# Editing a nanobody against a bacterial rhodanese domain-containing protein

The target is a rhodanese domain-containing protein from bacteria.

Target sequence: MALKKNFTDLANEAKSRIREITPQEVAQKLNNRAAGWVLIDVRENDEFRAGHLPGARGIGRGVLEYHIADEVPDTETEIILYCRGGNRSALAADALREMGYTNVFSMSGGYREWTQDAARPVTTEGEPIQH

Starting nanobody, numbered sequentially along the chain: QVQLVETGGGLVQAGGSLRLSCATSGFTISFDAMGWYRQAPGKERELVASIGSSGYAYYADSVKGRFTISRDNAKNTISLEMNSLKPDDTAVYYCNILYYPGRGYDNWGQGTQVTVSS

Folding the sequences together gives this model.
Amino acid sequence: MALKKNFTDLANEAKSRIREITPQEVAQKLNNRAAGWVLIDVRENDEFRAGHLPGARGIGRGVLEYHIADEVPDTETEIILYCRGGNRSALAADALREMGYTNVFSMSGGYREWTQDAARPVTTEGEPIQH
Amino acid sequence: QVQLVETGGGLVQAGGSLRLSCATSGFTISFDAMGWYRQAPGKERELVASIGSSGYAYYADSVKGRFTISRDNAKNTISLEMNSLKPDDTAVYYCNILYYPGRGYDNWGQGTQVTVSS
């Protein structure tokens, strides 16, 4: 039996339902020192340790739903998710939306697009959640 | 104040085409997935197409291949190009943001009537 949908099909379907935010808009939130939002890197732990957005919490895609209620117990909290290219985070945003989180975004273009502008900050500080 | 104004409906023969337009005001659609819905008499409103902020679209099986949704964030407008229309497409068509817990559908427009004759 052939696959009914590949990974890209699933991610694109999620992108037709979720909210997205651009790297430029996330950079503006960081520059303005906006408060009351949570930034989550859903990449693998080694990717997070190699470099991530300032203030990001590392919670891998495979364990996000398991940890999110403890990490962000208020379902109305603004959450911005990112991955390498914006596909894993789109799927993650769709999952959190189904769980009842009301204010979740996926950053389009992901870490790859973030790092294309050398003016955008990255850090290696902090450890990802270990499962 | 959020407002949604649907235009472009009308009477058309089966096989014909129409292009619906939705003007939005009072909010910026640049972050949100938007949808076109329809409601035939005696039926519940149903989603026929949606489009995410980066342009990825979903279509209900009943309209796939015949309808095309598009958006113009600069103009705050969403469009639905409807081709190969069938009598079963007869309904009032509405646009809105796609459902999201904590974000309401409370601001429905008047809709635009599409009538497809055989």

All structures and outcomes here are computed predictions, and none has been checked by experiment.

## 1. S53Y+Y56N+Y100F

In the starting binder, S53 grazes target E20 and Y56 rests on target N12 and K15. Binder Y100 lies against target R19, R97 and T102 and hydrogen-bonds to the backbone of V104. The three edits together are predicted to impair binding, so the start remains the incumbent.

Y53 reaches target E20 and T22, and N56 hydrogen-bonds to N12. F100 keeps its packing but lacks the hydroxyl for the backbone bond. That loss may matter, though no edit is isolated here.

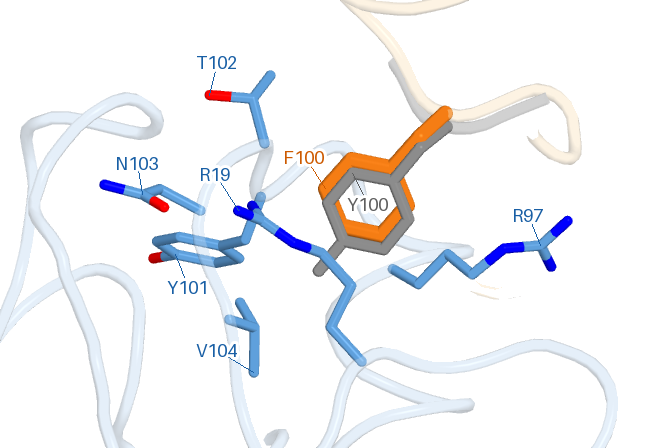
Y100F near target R19, R97, T102 and V104, with the old side chain gray, the new one orange and target residues blue. These views use one predicted model apiece and draw its polar contacts as dashes; some don't hold up in repeat predictions, and the text doesn't count them.

## 2. S53P

This mutant changes only the CDR2 serine that brushes target E20. It is predicted to improve binding greatly and becomes the incumbent.

P53 sits against both R19 and E20 of the target. Its compact ring probably fits their nonpolar portions, and may also stiffen the loop.

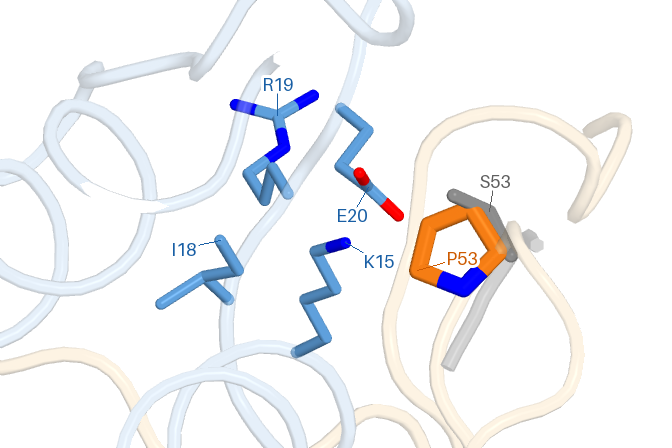
S53P beside target K15, I18, R19 and E20.

## 3. F31Y

F31 in CDR1 shares a backbone hydrogen bond with target E20 and nestles against I21, E25 and F105. Tyrosine leaves predicted binding essentially unchanged, and F31 stays.

Y31 keeps those contacts and adds a hydrogen bond to target E25. That bond may merely replace ones both groups would make with water.

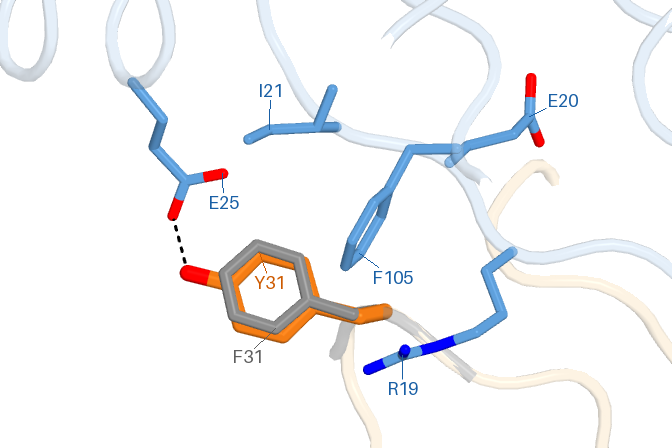
F31Y among target E20, I21, E25 and F105.

## 4. P53V

Valine replaces the proline lying on target R19 and E20. The edit is predicted to impair binding and is dropped.

V53 still meets E20 but loses R19. A small hydrophobic side chain is apparently not enough, which points to proline's shape or rigidity.

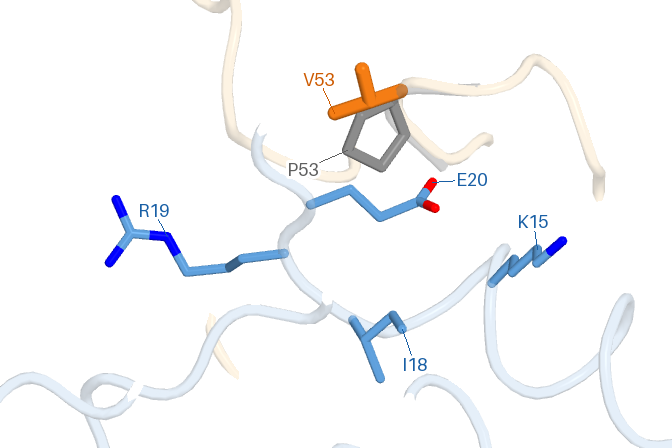
P53V next to target R19 and E20.

## 5. I51K+P53N+Y100Q

Binder I51 hardly reaches target S16, while P53 covers target R19 and E20. Binder Y100 engages target R19, R97, T102 and the V104 backbone. This combination is predicted to impair binding severely, and the incumbent stands.

K51 is as peripheral as before, N53 only skims target E20, and Q100 retains just a faint touch on T102. Losing both rings' packing is the likely cost, but their shares cannot be separated.

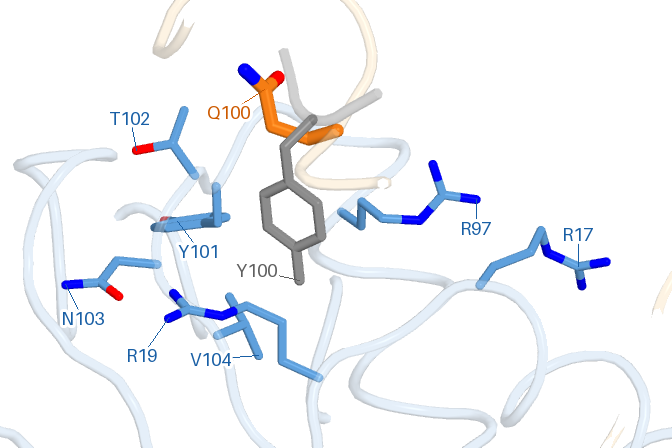
Y100Q with target R19, R97, T102 and V104.

## 6. D32E

D32 in CDR1 forms a salt bridge with target R19. Lengthening it by one methylene is predicted to improve binding, and E32 is carried forward.

Glutamate keeps the bridge and also packs against R19. The extra reach seems to let it lie along the arginine while still pairing charges.

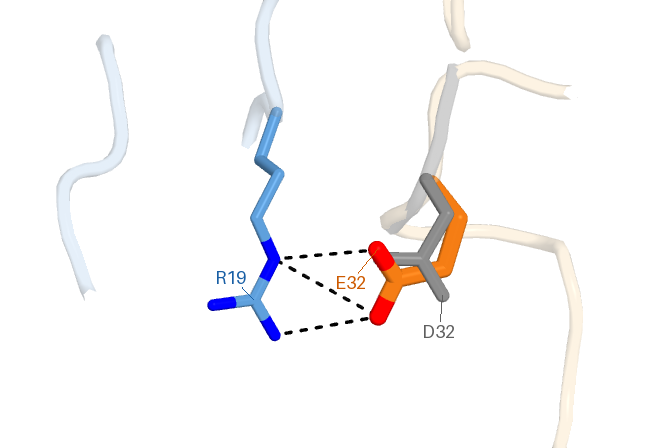
D32E facing target R19.

## 7. L98V+P101R+R103P

In CDR3, L98 rests on target R17 and P101 grazes target R97 and T102. Binder R103 touches target T102, with its positive charge near that of R19. The trio is predicted to improve binding and joins the incumbent.

V98 still meets target R17, and P103 makes no lasting contact. Binder R101 hydrogen-bonds to the target T102 backbone and lies against R19, despite their like charges. The neighbors shift too: binder Y100 leaves R19, while Y99 gains packing on target T102 and hydrogen bonds to the backbone of target Y101 and N103. The gain may come from this rearranged loop, and no single edit can claim it.

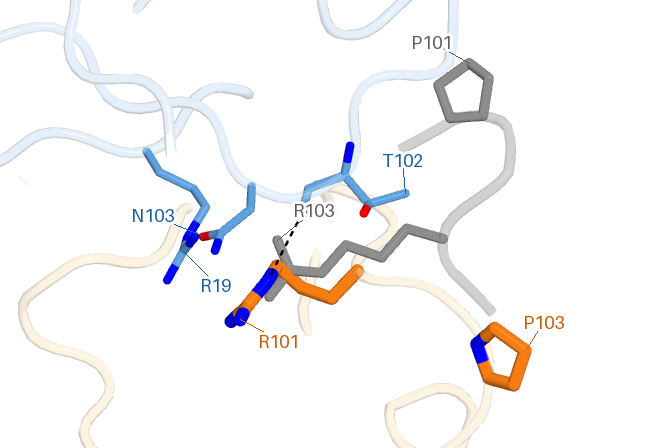
P101R+R103P near target R19, T102 and N103, with the old binder laid onto the new pose.

## 8. S54T

Binder S54 hydrogen-bonds to target E20 through both backbone and side chain. Predicted binding is about the same with threonine, so serine remains.

T54 keeps a hydrogen bond to E20 and trades the backbone bond for packing, plausibly an even exchange.

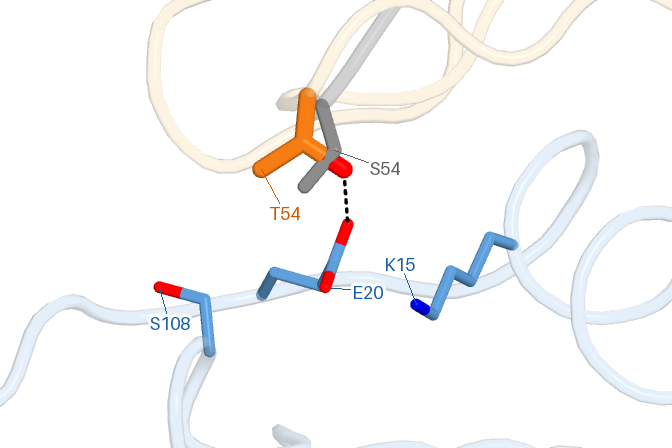
S54T alongside target K15, E20 and S108.

## 9. Y56T

Y56 in CDR2 lies across target N12 and K15, on a helix. Threonine here is predicted to impair binding, and the incumbent keeps its tyrosine.

T56 touches the same residues, so the contacts alone do not explain the result. A broad ring may simply cover more of the helix.

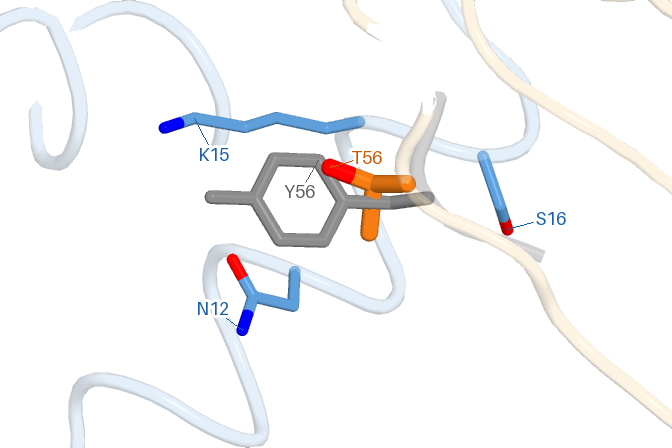
Y56T against target N12, K15 and S16.

## 10. R101D

Binder R101 bonds to the target T102 backbone and leans on the similarly charged R19. Reversing its charge is predicted to impair binding sharply, so arginine stays.

D101 forms no salt bridge and scarcely reaches T102, and binder Y99 loses its hydrogen bond to the target V104 backbone. Arginine's length and hydrogen bonding appear to outweigh any repulsion.

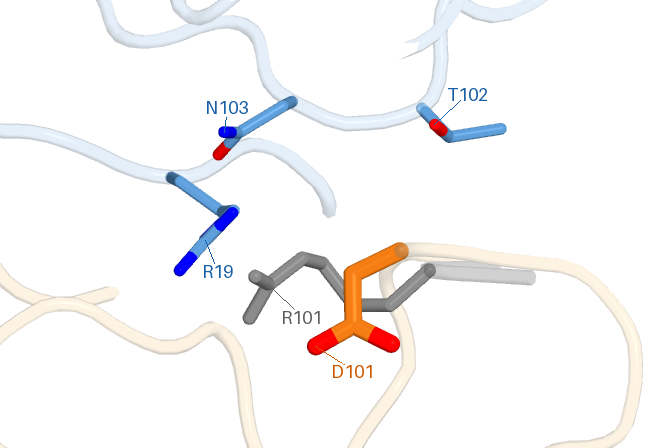
R101D near target R19, T102 and N103.

## 11. A33Y

The methyl group of binder A33 sits against target R17. A tyrosine in its place is predicted to impair binding greatly and is not kept.

The mutant cannot be placed reliably on the target, so its contacts are unknown. Most likely the ring has no room.

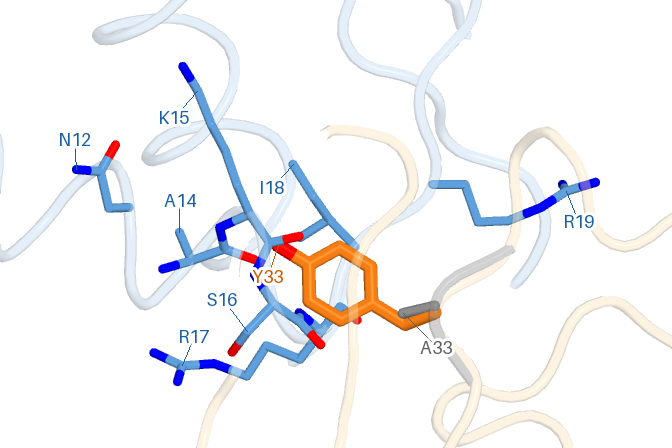
A33Y laid onto the incumbent's pose, around target S16, R17 and I18.

## 12. E32D+P53Y+A57T

Binder E32 pairs with and packs against target R19, P53 contacts target R19 and E20, and A57 just brushes target S16. Changing all three is predicted to impair binding heavily, leaving the incumbent in place.

D32 keeps only the salt bridge. Y53 meets target E20, T22 and S108 but misses R19, and T57 remains marginal. Binder R101 also loses its bond to the target T102 backbone. Reduced packing around R19 is a plausible cause, consistent with the single edits at 32 and 53.

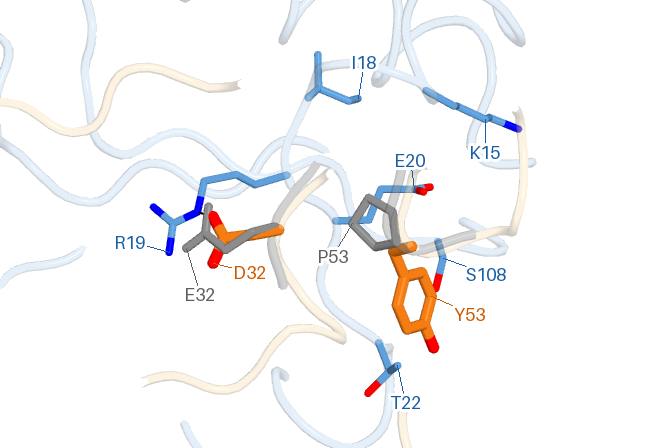
E32D+P53Y with target R19, E20, T22 and S108.

## 13. Y56L+Y99T+Y100S

Binder Y56 covers target N12 and K15, and Y100 touches target T102. Binder Y99 packs against target R19, R97 and T102 while bonding to the backbone of target Y101, N103 and V104. Replacing these tyrosines is predicted to impair binding severely, and all three stay.

L56 keeps its partners, but T99 retains only target R19 and S100 barely reaches T102. Binder R101 now just rests on T102, without its hydrogen bond or R19 contact. The dismantled CDR3 network probably matters, although position 56 may contribute.

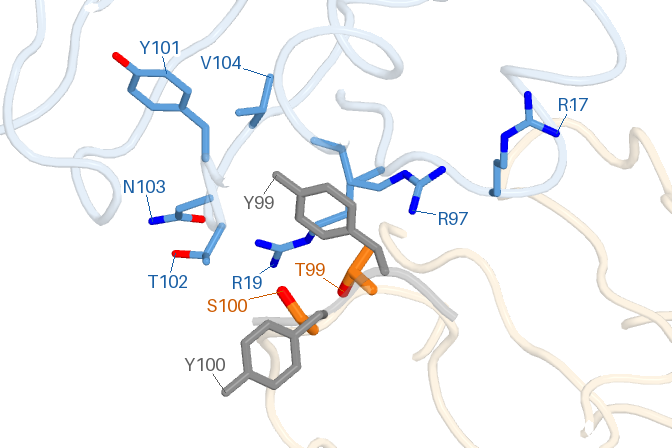
Y99T+Y100S beside target R19, R97 and Y101 through V104.

## 14. S50L+S54N+Y99E

All three binder residues make hydrogen bonds to the target: S50 to the S16 backbone, S54 to E20, and Y99 to the backbone around N103. The mutant is predicted to impair binding drastically and is set aside.

No dependable arrangement of the complex emerges. Leucine cannot replace serine's hydroxyl, nor glutamate the tyrosine ring, but which edit matters most is unclear.

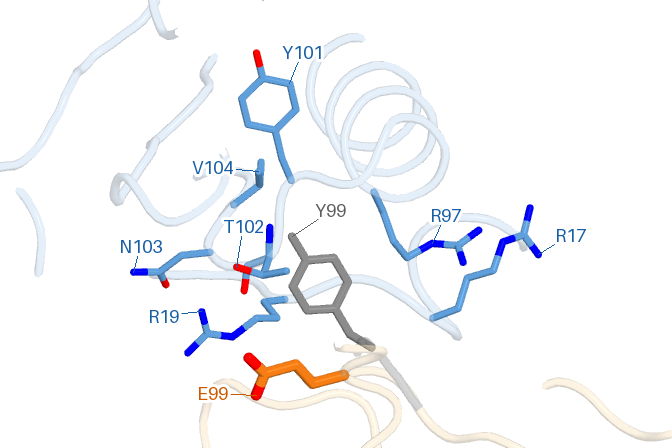
Y99E laid onto the incumbent's pose, near target R19, R97 and T102.

## 15. Y99D

This edit isolates binder Y99, which lies among target R19, R97 and T102 and bonds to the nearby backbone. Aspartate is predicted to impair binding, so the incumbent holds.

D99 only skims those residues, and binder R101 loses its hold on target R19 and T102. Even beside two arginines, filling the space and reaching the backbone seem more useful than a negative charge.

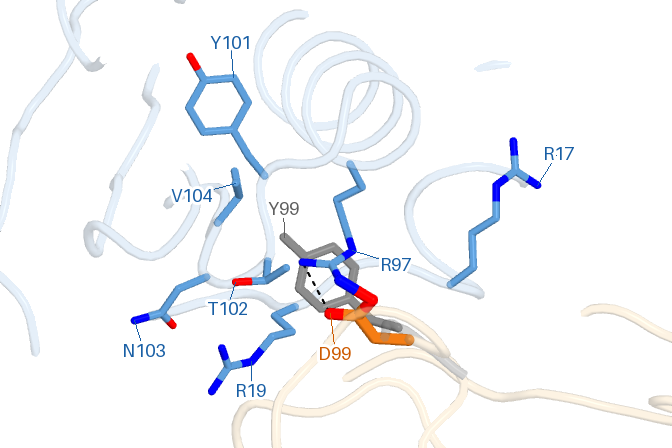
Y99D among target R19, R97 and Y101 through V104.

## 16. G52K

G52 in CDR2 makes only glancing contact with target K15 and S16. Lysine is predicted to impair binding greatly, and glycine is retained.

The prediction gives no trustworthy placement for this mutant. Lysine may crowd the helix, repel target K15 or disturb a loop shape that needs glycine.

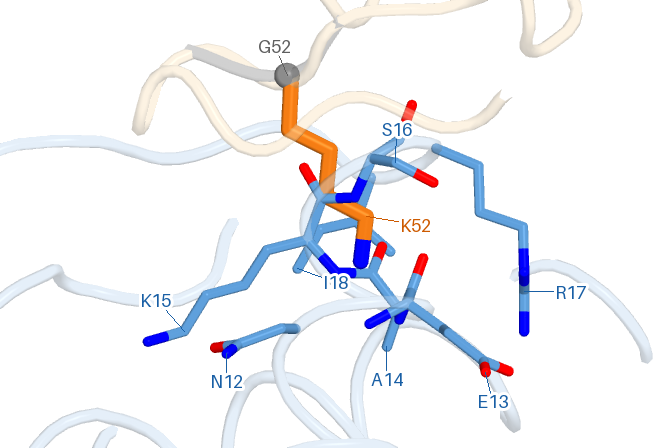
G52K laid onto the incumbent's pose, beside target N12 through I18.

## What this target wants

The best design carries D32E+S53P+L98V+P101R+R103P. Its interface is confidently modelled, and together the edits are predicted to improve binding greatly over the start.

Final sequence: QVQLVETGGGLVQAGGSLRLSCATSGFTISFEAMGWYRQAPGKERELVASIGPSGYAYYADSVKGRFTISRDNAKNTISLEMNSLKPDDTAVYYCNIVYYRGPGYDNWGQGTQVTVSS

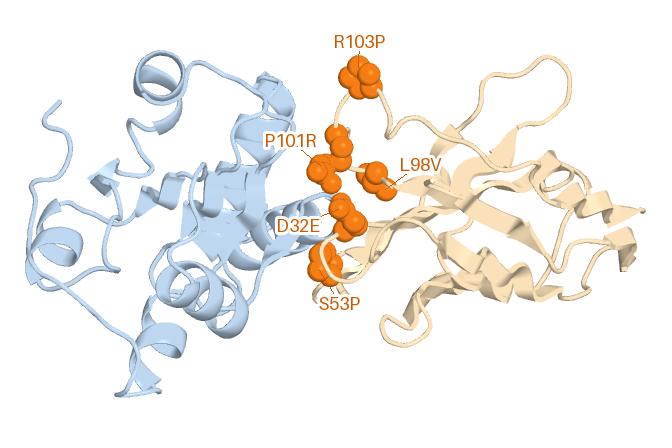
The final complex, with the target pale blue, the binder pale orange and side chains that differ from the start as orange spheres.

The predictions favor a binder that surrounds target R19: glutamate at 32 for charge pairing and packing, proline at 53 for a compact fit, and a long arginine at 101 that also reaches the target T102 backbone. Tyrosine at 99 completes the cluster and hydrogen-bonds to the backbone of target Y101, N103 and V104.

Around that core, they favor aromatic rings at binder positions 31 and 56, with phenylalanine or tyrosine serving equally at 31. Serine or threonine at 54 suits target E20. Binder S50, V98 and Y100 add contacts, though none was varied alone.

The predictions argue against bulky side chains at 33 and 52, against shrinking the tyrosines at 56 and 99, and against placing short acidic residues at 99 or 101 simply because target arginines are nearby.